Interviewer: The target is 2-C-methyl-D-erythritol 4-phosphate cytidylyltransferase from an unclassified Paraburkholderia, possibly just one domain of it. The site poses a mixed chemical problem: greasy Phe72, Ala73, Val74 and Phe96 lie among charged Arg71, Arg76 and Glu95, and exposed backbone needs hydrogen-bonding partners. How can one small binder satisfy all of that?

Target sequence: MTRRLFALIPCAGTGSRSGSALPKQYRTLAGRALLHYTLAAFDALSEFAQTLVVISPDDPHFDARRFSGLRFAVSRCGGASRQASVLTGLMQLVEFGATDADWVLVHDAAR

The starting binder is a nanobody, which reaches its target mainly through three loops.

Starting binder sequence: EVQLVESGGGVVQPGGSLRLSCVASRITYDLNLMAWYRQTPGNQRDWLATIDNGGRKNYADSVKGRFTVSRDNAKNTVYLQMNSLRPEDTALYYCRDFTYQYWGQGTLVTVSS

Modelled complex:
């Protein structure tokens, strides 16, 4: 049995408030979205079998072209809270092969 | 609406090889993680392999070393090369898009003498 390590990044931005604040994972630092730096950190680690970003079903800000060259997966399965997005993200990982023997590191998109 | 169409299934002898294709059409977004699954009667779909946008591949233990996933992004196509086929590989094979959770309708592989 091969054990695998997955990263799960709940990124549904459910904290968007009246007044249309840009979710912090999409704010820029040095010309890149904050999410880019998180993805790049996991992409640099060869131990990870996959990095899954969970965004809201109707996220208007995500654009895969902003992250070209980085290896990751994205699913529009995010929920109303961070905890809901973590749960649906874990269920997605199971559906592409994660088992009880695998490890999942849950990491915020902008830290 | 994205449409995923698998092809390349058929009847093959044990030890033989097949190459499956999954073509995505009517795409309005960039494909990201794509996966292959298979299903036998009376069972849930089993995950086999994934390939992400950067070409990182992952395999189920049951097929590692025998199956290879690949992609041609210019053609919106994902492949599954299946070698050293066994009777237990007989199944309906599906591809899946993870961004919006689209599924193909499947292509049948039968491994028998």
């Amino acid at each position: 049995m091969t054990r695998r390590l997955f990263a799960l990044i709940p990124c549904a931005g459910t904290g968007s408030r009246s007044g249309s604040a840009l979710p912090k994972q999409y704010r820029t630092l040095a010309g890149r979205a904050l999410l880019h730096y998180t993805l790049a950190a996991f992409d640099a680690l060869s131990e990870f079998a996959q990095t899954l970003v969970v965004i809201s079903p109707d996220d208007p800000h995500f654009d895969a072209r902003r992250f070209s060259g980085l290896r990751f997966a994205v699913s529009r399965c995010g929920g109303a809270s961070r905890q809901a997005s973590v749960l649906t993200g874990l269920m997605q990982l199971v559906e592409f092969g994660a088992t009880d023997a695998d490890w999942v590191l849950v990491h915020d998109a902008a830290r | 609406e994205v449409q995923l169409v698998e092809s390349g299934g058929g009847v093959v002898q044990p030890g033989g090889s097949l190459r499956l294709s999954c073509v995505a059409s009517r795409i309005t977004y960039d494909l990201n993680l794509m996966a292959w699954y298979r299903q036998t009667p009376g069972n849930q779909r089993d995950w086999l392999a994934t390939i992400d946008n950067g070409g990182r591949k992952n395999y189920a233990d049951s097929v590692k070393g025998r199956f290879t996933v690949s992609r041609d992004n210019a053609k919106n196509t994902v492949y599954l090369q299946m070698n050293s086929l066994r009777p237990e590989d007989t199944a309906l094979y599906y591809c899946r898009d993870f961004t919006y959770q689209y599924w193909g309708q499947g292509t049948l592989v039968t491994v028998s003498s």

Designer: One loop cannot do it alone. At the start, Leu33 in the first loop touches target Ala73 and Phe96. Asp52, Asn53, Arg56 and Asn58 in the second loop work along Phe48 to Phe72, and the third loop, residues 96 to 101, runs past Ser75, Arg76 and Glu95. Keep in mind that both the structures and the outcomes we discuss come from a structure prediction model; none is a measurement.

Interviewer: Begin in the third loop. If we make the substitution asparagine in place of Phe98, do we lose affinity?

Designer: No, the prediction is that we gain it. Phe98 touches target Glu95 and Phe96, and its backbone hydrogen-bonds to Ser75. Asn98 keeps contact with Phe96, bonds to Ser75, and adds a side-chain hydrogen bond to the backbone of Val74. There is a price: binder Arg96 loses its salt bridge with Glu95, and Gln101 loses hydrogen bonds to Ser75 and Gln92. A polar side chain probably suits the exposed backbone here. Asn98 is carried forward in the best design so far.

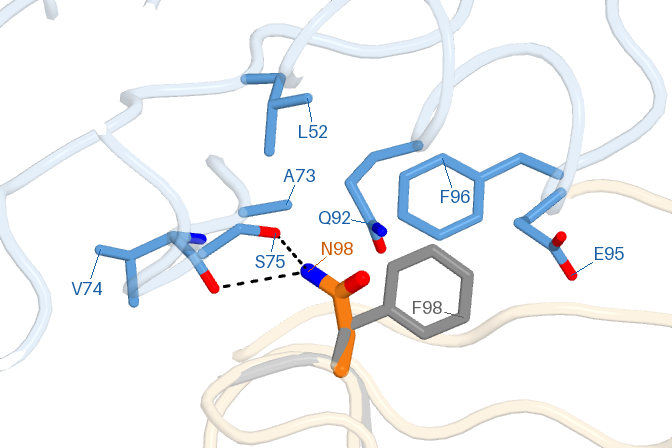
Phe98 (gray) and its replacement Asn98 (orange) on the binder, with target residues Val74, Ser75 and Phe96 among those in blue. Here and below, any dashes link polar atoms that lie close in one sampled model; the discussion ignores those that don't recur across predictions.

Interviewer: Staying in that loop, what does the double substitution, asparagine in place of Arg96 and histidine in place of Tyr100, do to the strength of the complex?

Designer: It weakens it greatly, by prediction. In the best design so far, Arg96 hydrogen-bonds to target Gln92, while Tyr100 hydrogen-bonds to Arg76 and lies against it. With both replaced, the model finds no placement it can trust, so there are no new contacts to interpret. Nor can we say which substitution does the damage. The mutant is dropped.

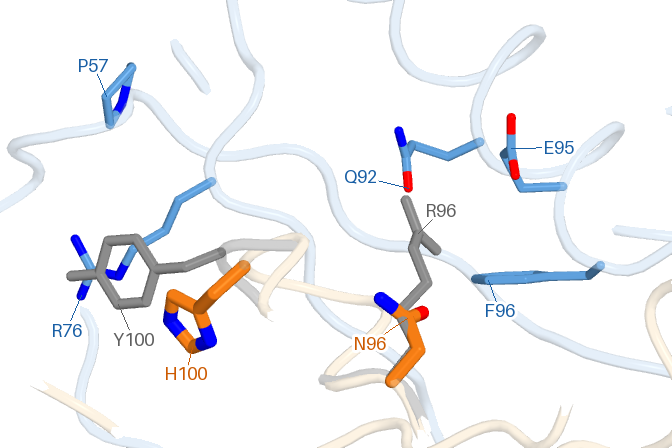
Asn96 and His100, laid onto the earlier design's pose, near target residues Arg76, Gln92 and Glu95.

Interviewer: Then take position 100 alone. Explain what tryptophan in place of Tyr100 does to the binding of the binder.

Designer: It is predicted to impair binding severely. Tyr100 offers both an aromatic face and a hydroxyl, and it contacts target Arg76 with a hydrogen bond as well. Tryptophan stays aromatic but is bulkier and has no hydroxyl, which may be why the model cannot place this mutant reliably. Tyr100 stays.

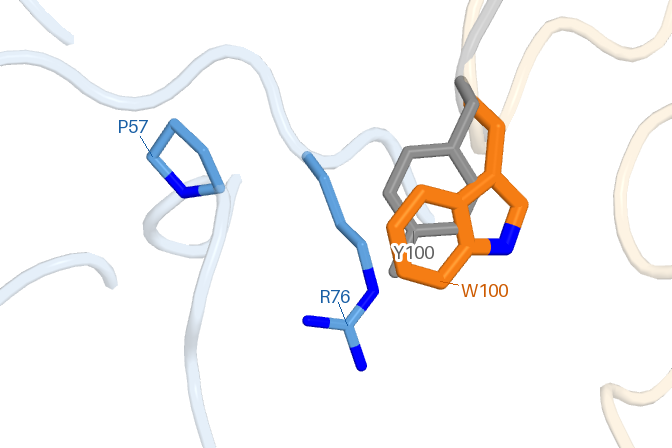
Tryptophan in place of Tyr100, with target residues Pro57 and Arg76.

Interviewer: Now the first loop. Would one anticipate that the mutant with isoleucine in place of Leu33 is predicted to bind the target less well than the best design so far?

Designer: No, comparable binding is anticipated. Leu33 touches target Gln50, Ala73 and Phe96. In the mutant the whole binder shifts, and Ile33 lies against Arg71 instead. Asn32 gives up its hydrogen bond to the backbone of Phe72, while Tyr29 and Asp30 pick up Ala64 and Ser68. The two side chains are alike in size and greasiness, and the exchanged contacts seem to balance. With no gain, Leu33 is kept.

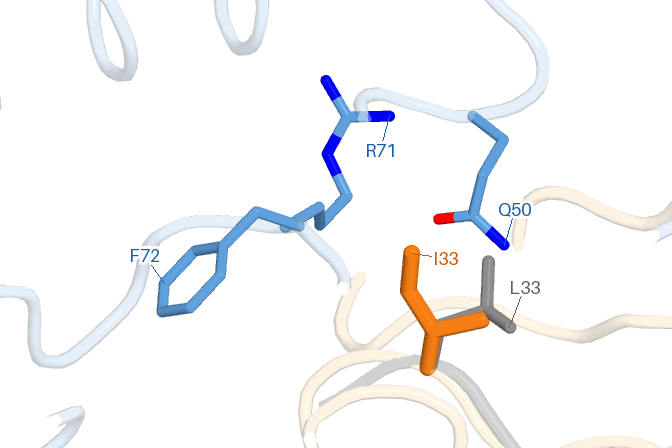
Isoleucine in place of Leu33, with the old binder laid onto the new pose, near target residues Gln50, Arg71 and Phe72.

Interviewer: Would you be so kind as to tell me whether the mutant with tyrosine in place of Asn32 and tryptophan in place of Thr99 is predicted to bind more tightly or more loosely than the best design so far?

Designer: Much more loosely, according to the model. Asn32, in the first loop, hydrogen-bonds to the backbone of target Phe72 and Val74; Tyr32 merely touches Val74. In the third loop, Thr99 pairs backbone to backbone with Arg76. Trp99 loses that pairing, though it spreads over Ile55, Val74 and Arg76. Arg96 regains its salt bridge with Glu95, but Tyr100 loses Arg76. More greasy surface probably does not repay the lost hydrogen bonds. The two substitutions cannot be judged separately, and neither is kept.

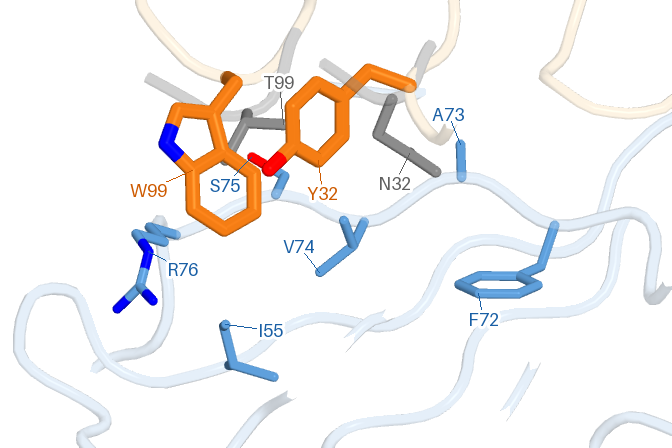
Tyrosine in place of Asn32 and tryptophan in place of Thr99, near target residues Phe72, Val74 and Arg76.

Interviewer: Does a single substitution, isoleucine in place of Thr99, undermine what the best design so far already does well against the target?

Designer: Yes, the prediction is that it undermines it badly. Thr99 contacts target Arg76 and pairs with its backbone. With Ile99 the model gives no dependable placement. The contacts do not really explain this, since isoleucine also has a backbone that could pair. Thr99 remains.

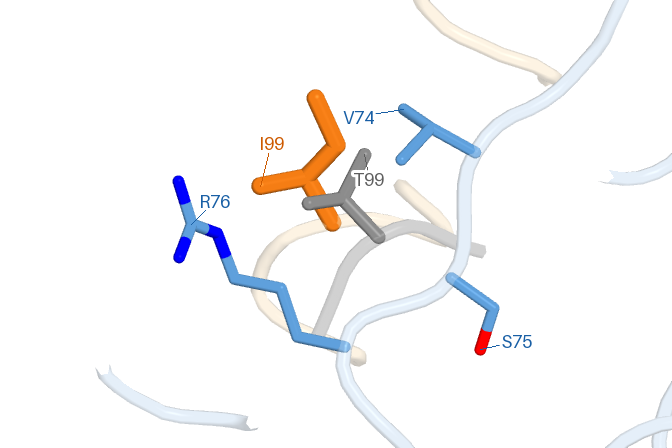
Isoleucine in place of Thr99, near target residues Val74, Ser75 and Arg76.

Interviewer: On to the second loop. If we make the substitution phenylalanine in place of Asn53, do we lose affinity?

Designer: Yes, predicted affinity falls sharply. The Asn53 side chain hydrogen-bonds to the backbone of target Leu70 and Phe72 and rests against Phe72. Phe53 only grazes Phe72. Elsewhere, Arg96 recovers its salt bridge with Glu95 and Thr99 gains Val74, yet the mutant still ranks far lower. The likely reason is that phenylalanine's side chain cannot hydrogen-bond to that backbone. Asn53 stays.

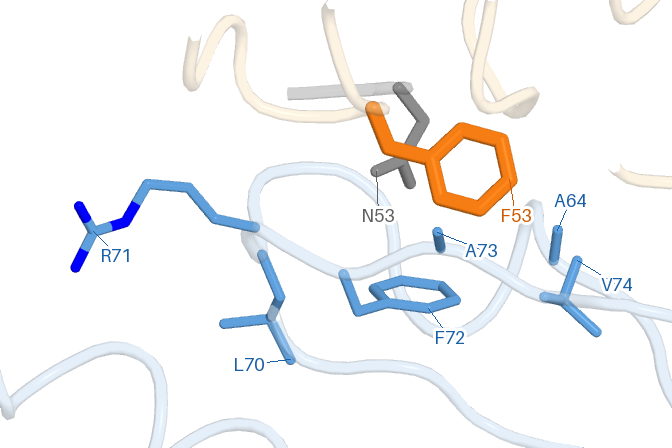
Phenylalanine in place of Asn53, near target residues Leu70, Arg71 and Phe72.

Interviewer: Back to position 33. What does lysine in place of Leu33 do to the strength of the complex?

Designer: It weakens it greatly in the model. Leu33 sits against Gln50, Ala73 and Phe96 of the target. With Lys33, no trustworthy placement emerges. A positive charge is probably a poor fit beside Ala73 and Phe96. Leu33 is retained.

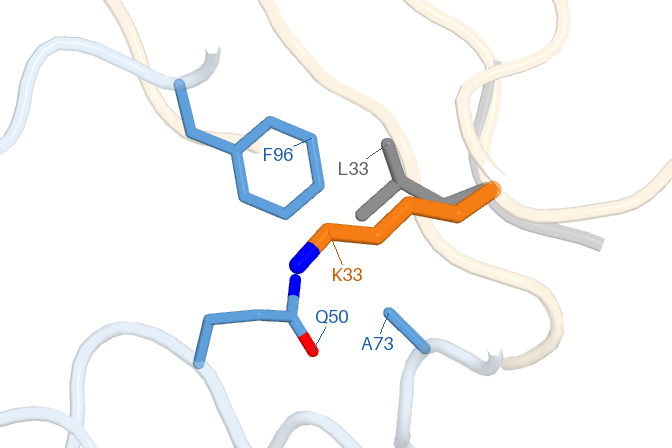
Lysine in place of Leu33, laid onto the earlier design's pose, near target residues Gln50, Ala73 and Phe96.

Interviewer: Explain what two neighboring substitutions, glutamine in place of Asn53 and arginine in place of Gly54, do to the binding of the binder.

Designer: They are predicted to impair binding, clearly though less drastically than several earlier changes. Asn53 loses its hydrogen bonds to the backbone of Leu70 and Phe72, and Gln53 rests on target Gly69 instead. Gly54 makes only slight contact, whereas Arg54 forms a salt bridge with Asp43. The binder shifts as a whole, so a new charge pair apparently does not make up for the disturbed contacts. The pair was tested together, so the blame cannot be divided. Both original residues stay.

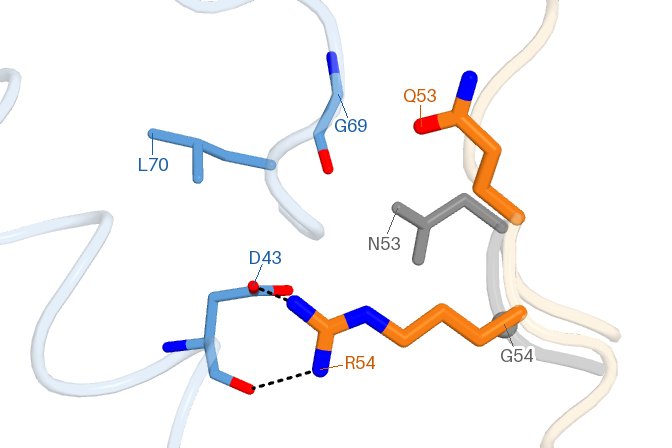
Glutamine in place of Asn53 and arginine in place of Gly54, with the old binder laid onto the new pose, near target residues Asp43, Gly69 and Leu70.

Interviewer: Would one anticipate that the mutant with phenylalanine in place of Leu33 is predicted to bind the target less well than the best design so far?

Designer: No; one would anticipate better binding. Leu33 touches Gln50, Ala73 and Phe96, and Phe33 keeps the last two. The second loop also engages more: Asn53 pairs backbone to backbone with target Phe72, Gly54 does so with Leu70, and Asp52 reaches Ala73. Asn32 loses its hydrogen bond to the backbone of Phe72. A larger aromatic side chain plausibly suits the greasy patch. The best design so far now carries Phe33 along with Asn98.

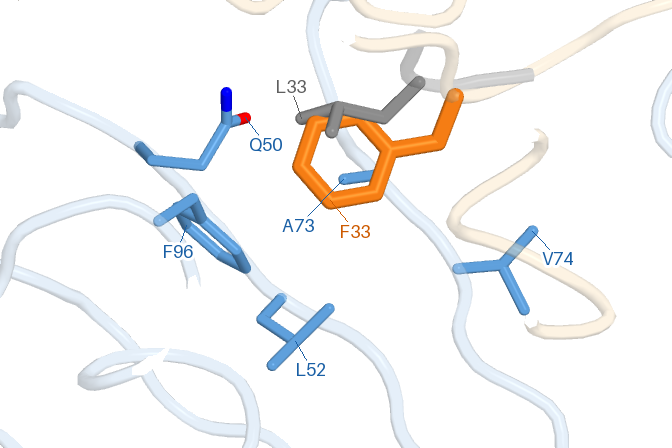
Phenylalanine in place of Leu33, near target residues Gln50, Ala73 and Phe96.

Interviewer: Would you be so kind as to tell me whether valine in place of Phe33 is predicted to make this binder hold the target more tightly or more loosely than the best design so far?

Designer: Far more loosely, by prediction. Phe33 covers target Ala73 and Phe96; Val33 only brushes Phe72. Asn98 picks up contact with Phe96, but Asp52 loses Ala73 and Asn53 loses its side-chain hydrogen bond to the backbone of Leu70. Valine is probably too small to fill the space. Phe33 stays.

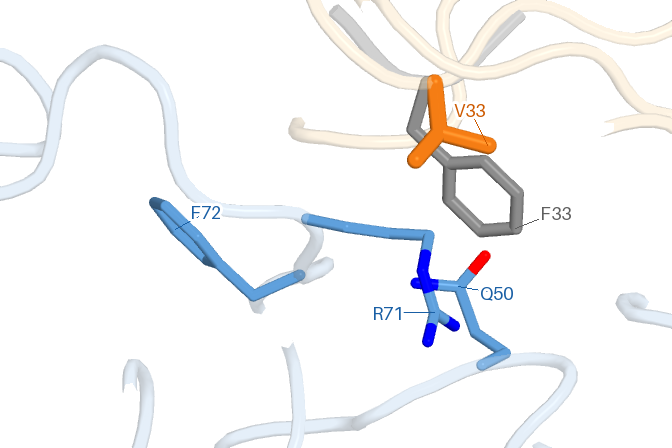
Valine in place of Phe33, with the old binder laid onto the new pose, near target residues Gln50, Arg71 and Phe72.

Interviewer: Does glycine in place of Asp52, in the second loop, undermine what the best design so far already does well?

Designer: Yes, the model has it undermining binding heavily. Asp52 touches target Gln50, Arg71, Phe72 and Ala73, and its side chain hydrogen-bonds to the backbone of Phe72. Gly52 has almost nothing to offer beyond a faint contact with Phe72. Asn58 gains a hydrogen bond to Gln50, but Gly54 loses its pairing with Leu70. Removing the side chain removes its contacts, so Asp52 stays.

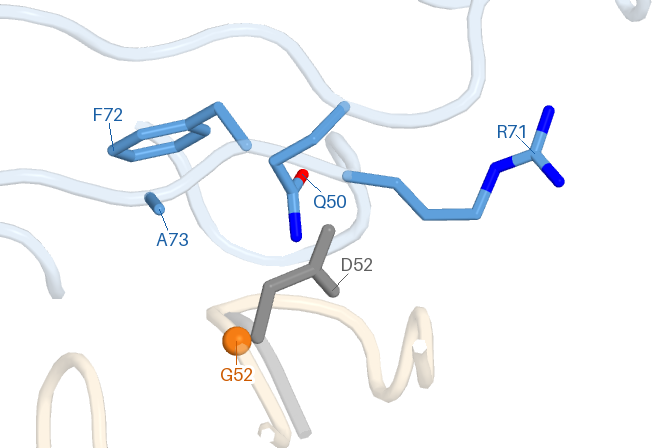
Glycine in place of Asp52, near target residues Gln50, Arg71, Phe72 and Ala73.

Interviewer: Position 99 again, now with Phe33 present. If we make the substitution isoleucine in place of Thr99, do we lose affinity?

Designer: Yes, a large loss is predicted in this background too. Here Thr99 does more than before: its side chain hydrogen-bonds to the backbone of target Val74, in addition to the backbone pairing with Arg76. Isoleucine cannot make that side-chain bond, which may contribute, and the model again fails to place the mutant with confidence. Thr99 is kept.

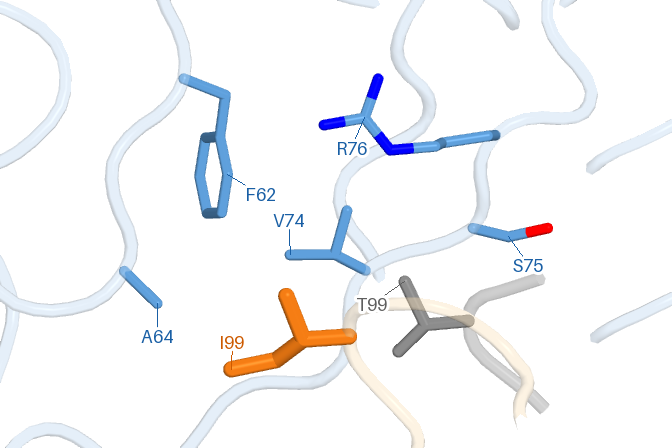
Isoleucine in place of Thr99 in the Phe33 background, near target residues Val74, Ser75 and Arg76.

Interviewer: What does the pair of substitutions, leucine in place of Asn98 and histidine in place of Gln101, do to the strength of the complex?

Designer: It strengthens it, the model predicts. In this background Asn98 has only weak contact with target Val74, Ser75, Gln92 and Phe96. Leu98 rests firmly against Phe96, and its backbone hydrogen-bonds to Ser75. His101 keeps the hydrogen bond to Ser75 that Gln101 made. Arg56 also gains contacts with Ala49 and Gln50. Leucine's greasy contact with Phe96 may help, but the two substitutions are not separated. Both join Phe33 in the best design so far.

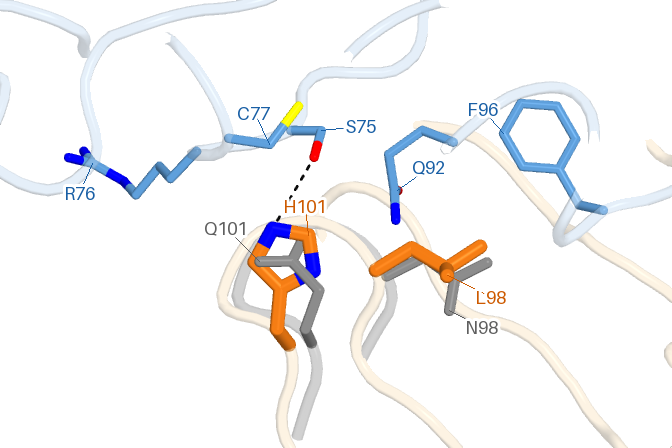
Leucine in place of Asn98 and histidine in place of Gln101, near target residues Ser75, Gln92 and Phe96.

Interviewer: Explain what leucine in place of Asn58, at the edge of the second loop, does to the binding of the binder.

Designer: It is predicted to impair binding severely. The Asn58 side chain hydrogen-bonds to the backbone of target Ala49. Leu58 cannot do that, and makes only marginal contact with Phe6, Ala49, Gln50 and Phe96. Arg56 loses its own bond to the Ala49 backbone as well. Lost hydrogen bonding is the probable cause, and Asn58 stays.

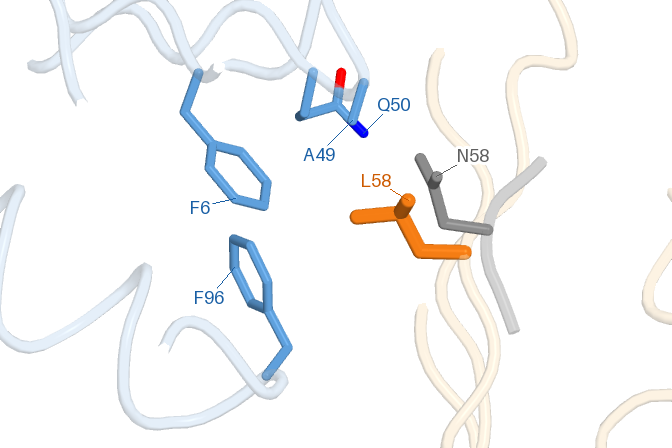
Leucine in place of Asn58, near target residues Phe6, Ala49, Gln50 and Phe96.

Interviewer: Take the mutant with leucine in place of Phe33, which restores the residue the binder started with. Is it predicted to bind less well than the best design so far?

Designer: Yes, the model predicts much weaker binding. Phe33 now reaches target Gln50, Leu52, Ala73 and Phe96, while Leu33 keeps only Ala73 and Phe96. Asp52 also loses Ala73 and its hydrogen bond to the backbone of Phe72. Leucine's smaller size fits the loss of contact, so Phe33 remains.

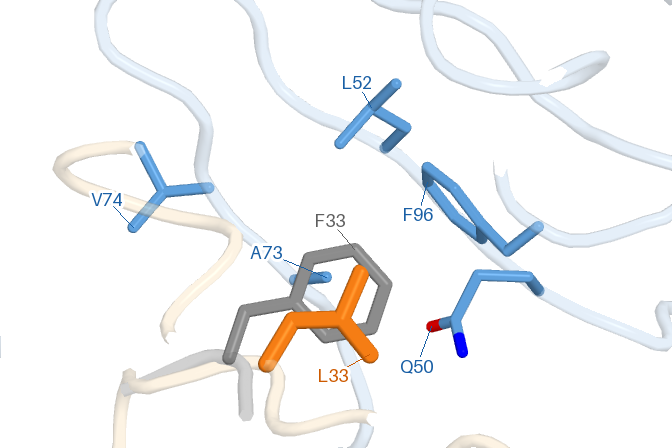
Leucine in place of Phe33, near target residues Gln50, Leu52, Ala73 and Phe96.

Interviewer: Would you be so kind as to tell me whether tyrosine in place of Asp52 is predicted to make the binder hold the target more tightly or more loosely than the best design so far does?

Designer: Much more loosely, on the model's account. Asp52 lies against Gln50, Arg71, Phe72 and Ala73 and hydrogen-bonds to the backbone of Phe72. Tyr52 yields no placement worth trusting. It is far bulkier and lacks the negative charge that suits neighboring Arg71, so either could matter. Asp52 stays.

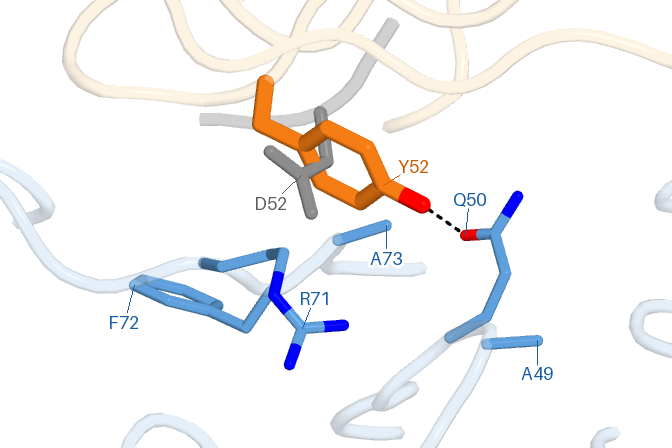
Tyrosine in place of Asp52, near target residues Gln50, Arg71, Phe72 and Ala73.

Interviewer: So which design stands as the overall best?

Designer: The one carrying Phe33, Leu98 and His101. It is predicted to bind far better than the starting binder, with a confidently modelled interface.

Final binder sequence: EVQLVESGGGVVQPGGSLRLSCVASRITYDLNFMAWYRQTPGNQRDWLATIDNGGRKNYADSVKGRFTVSRDNAKNTVYLQMNSLRPEDTALYYCRDLTYHYWGQGTLVTVSS

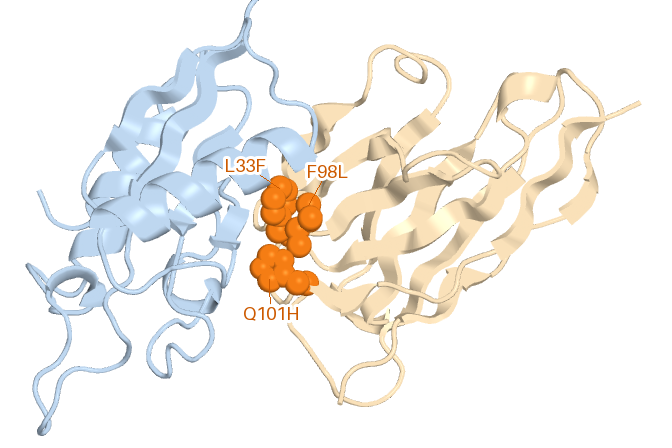
The whole final complex, with the target in pale blue, the binder in pale orange, and the side chains that differ from the start as orange spheres.

Interviewer: What, then, does this target want from a binder?

Designer: The predictions favor a large aromatic at position 33, against target Gln50, Leu52, Ala73 and Phe96. Phenylalanine does better there than leucine or valine, and lysine fares badly in place of leucine. In the second loop they favor small polar or acidic side chains that reach the target's backbone: Asp52 for Phe72, Asn53 for Leu70 and Phe72, and Asn58 for Ala49. Greasy replacements at 53 and 58 are predicted to cost a great deal, as are both glycine and tyrosine at 52.

In the third loop, the predictions favor keeping Thr99 and Tyr100 beside Arg76. Isoleucine at 99 fares badly in two backgrounds, and so does tryptophan at 100. Position 98 is less settled: asparagine improves on phenylalanine, then leucine improves on asparagine, but only alongside His101 and with Phe33 already present. Arg96 pairs with Glu95 in the final model, though its own worth is never isolated. Above all, the predictions favor avoiding any trade of a hydrogen bond to the target's backbone for extra greasy bulk, and not counting on a new salt bridge to repair a disturbed fit. Whether any of these designs truly binds remains unknown.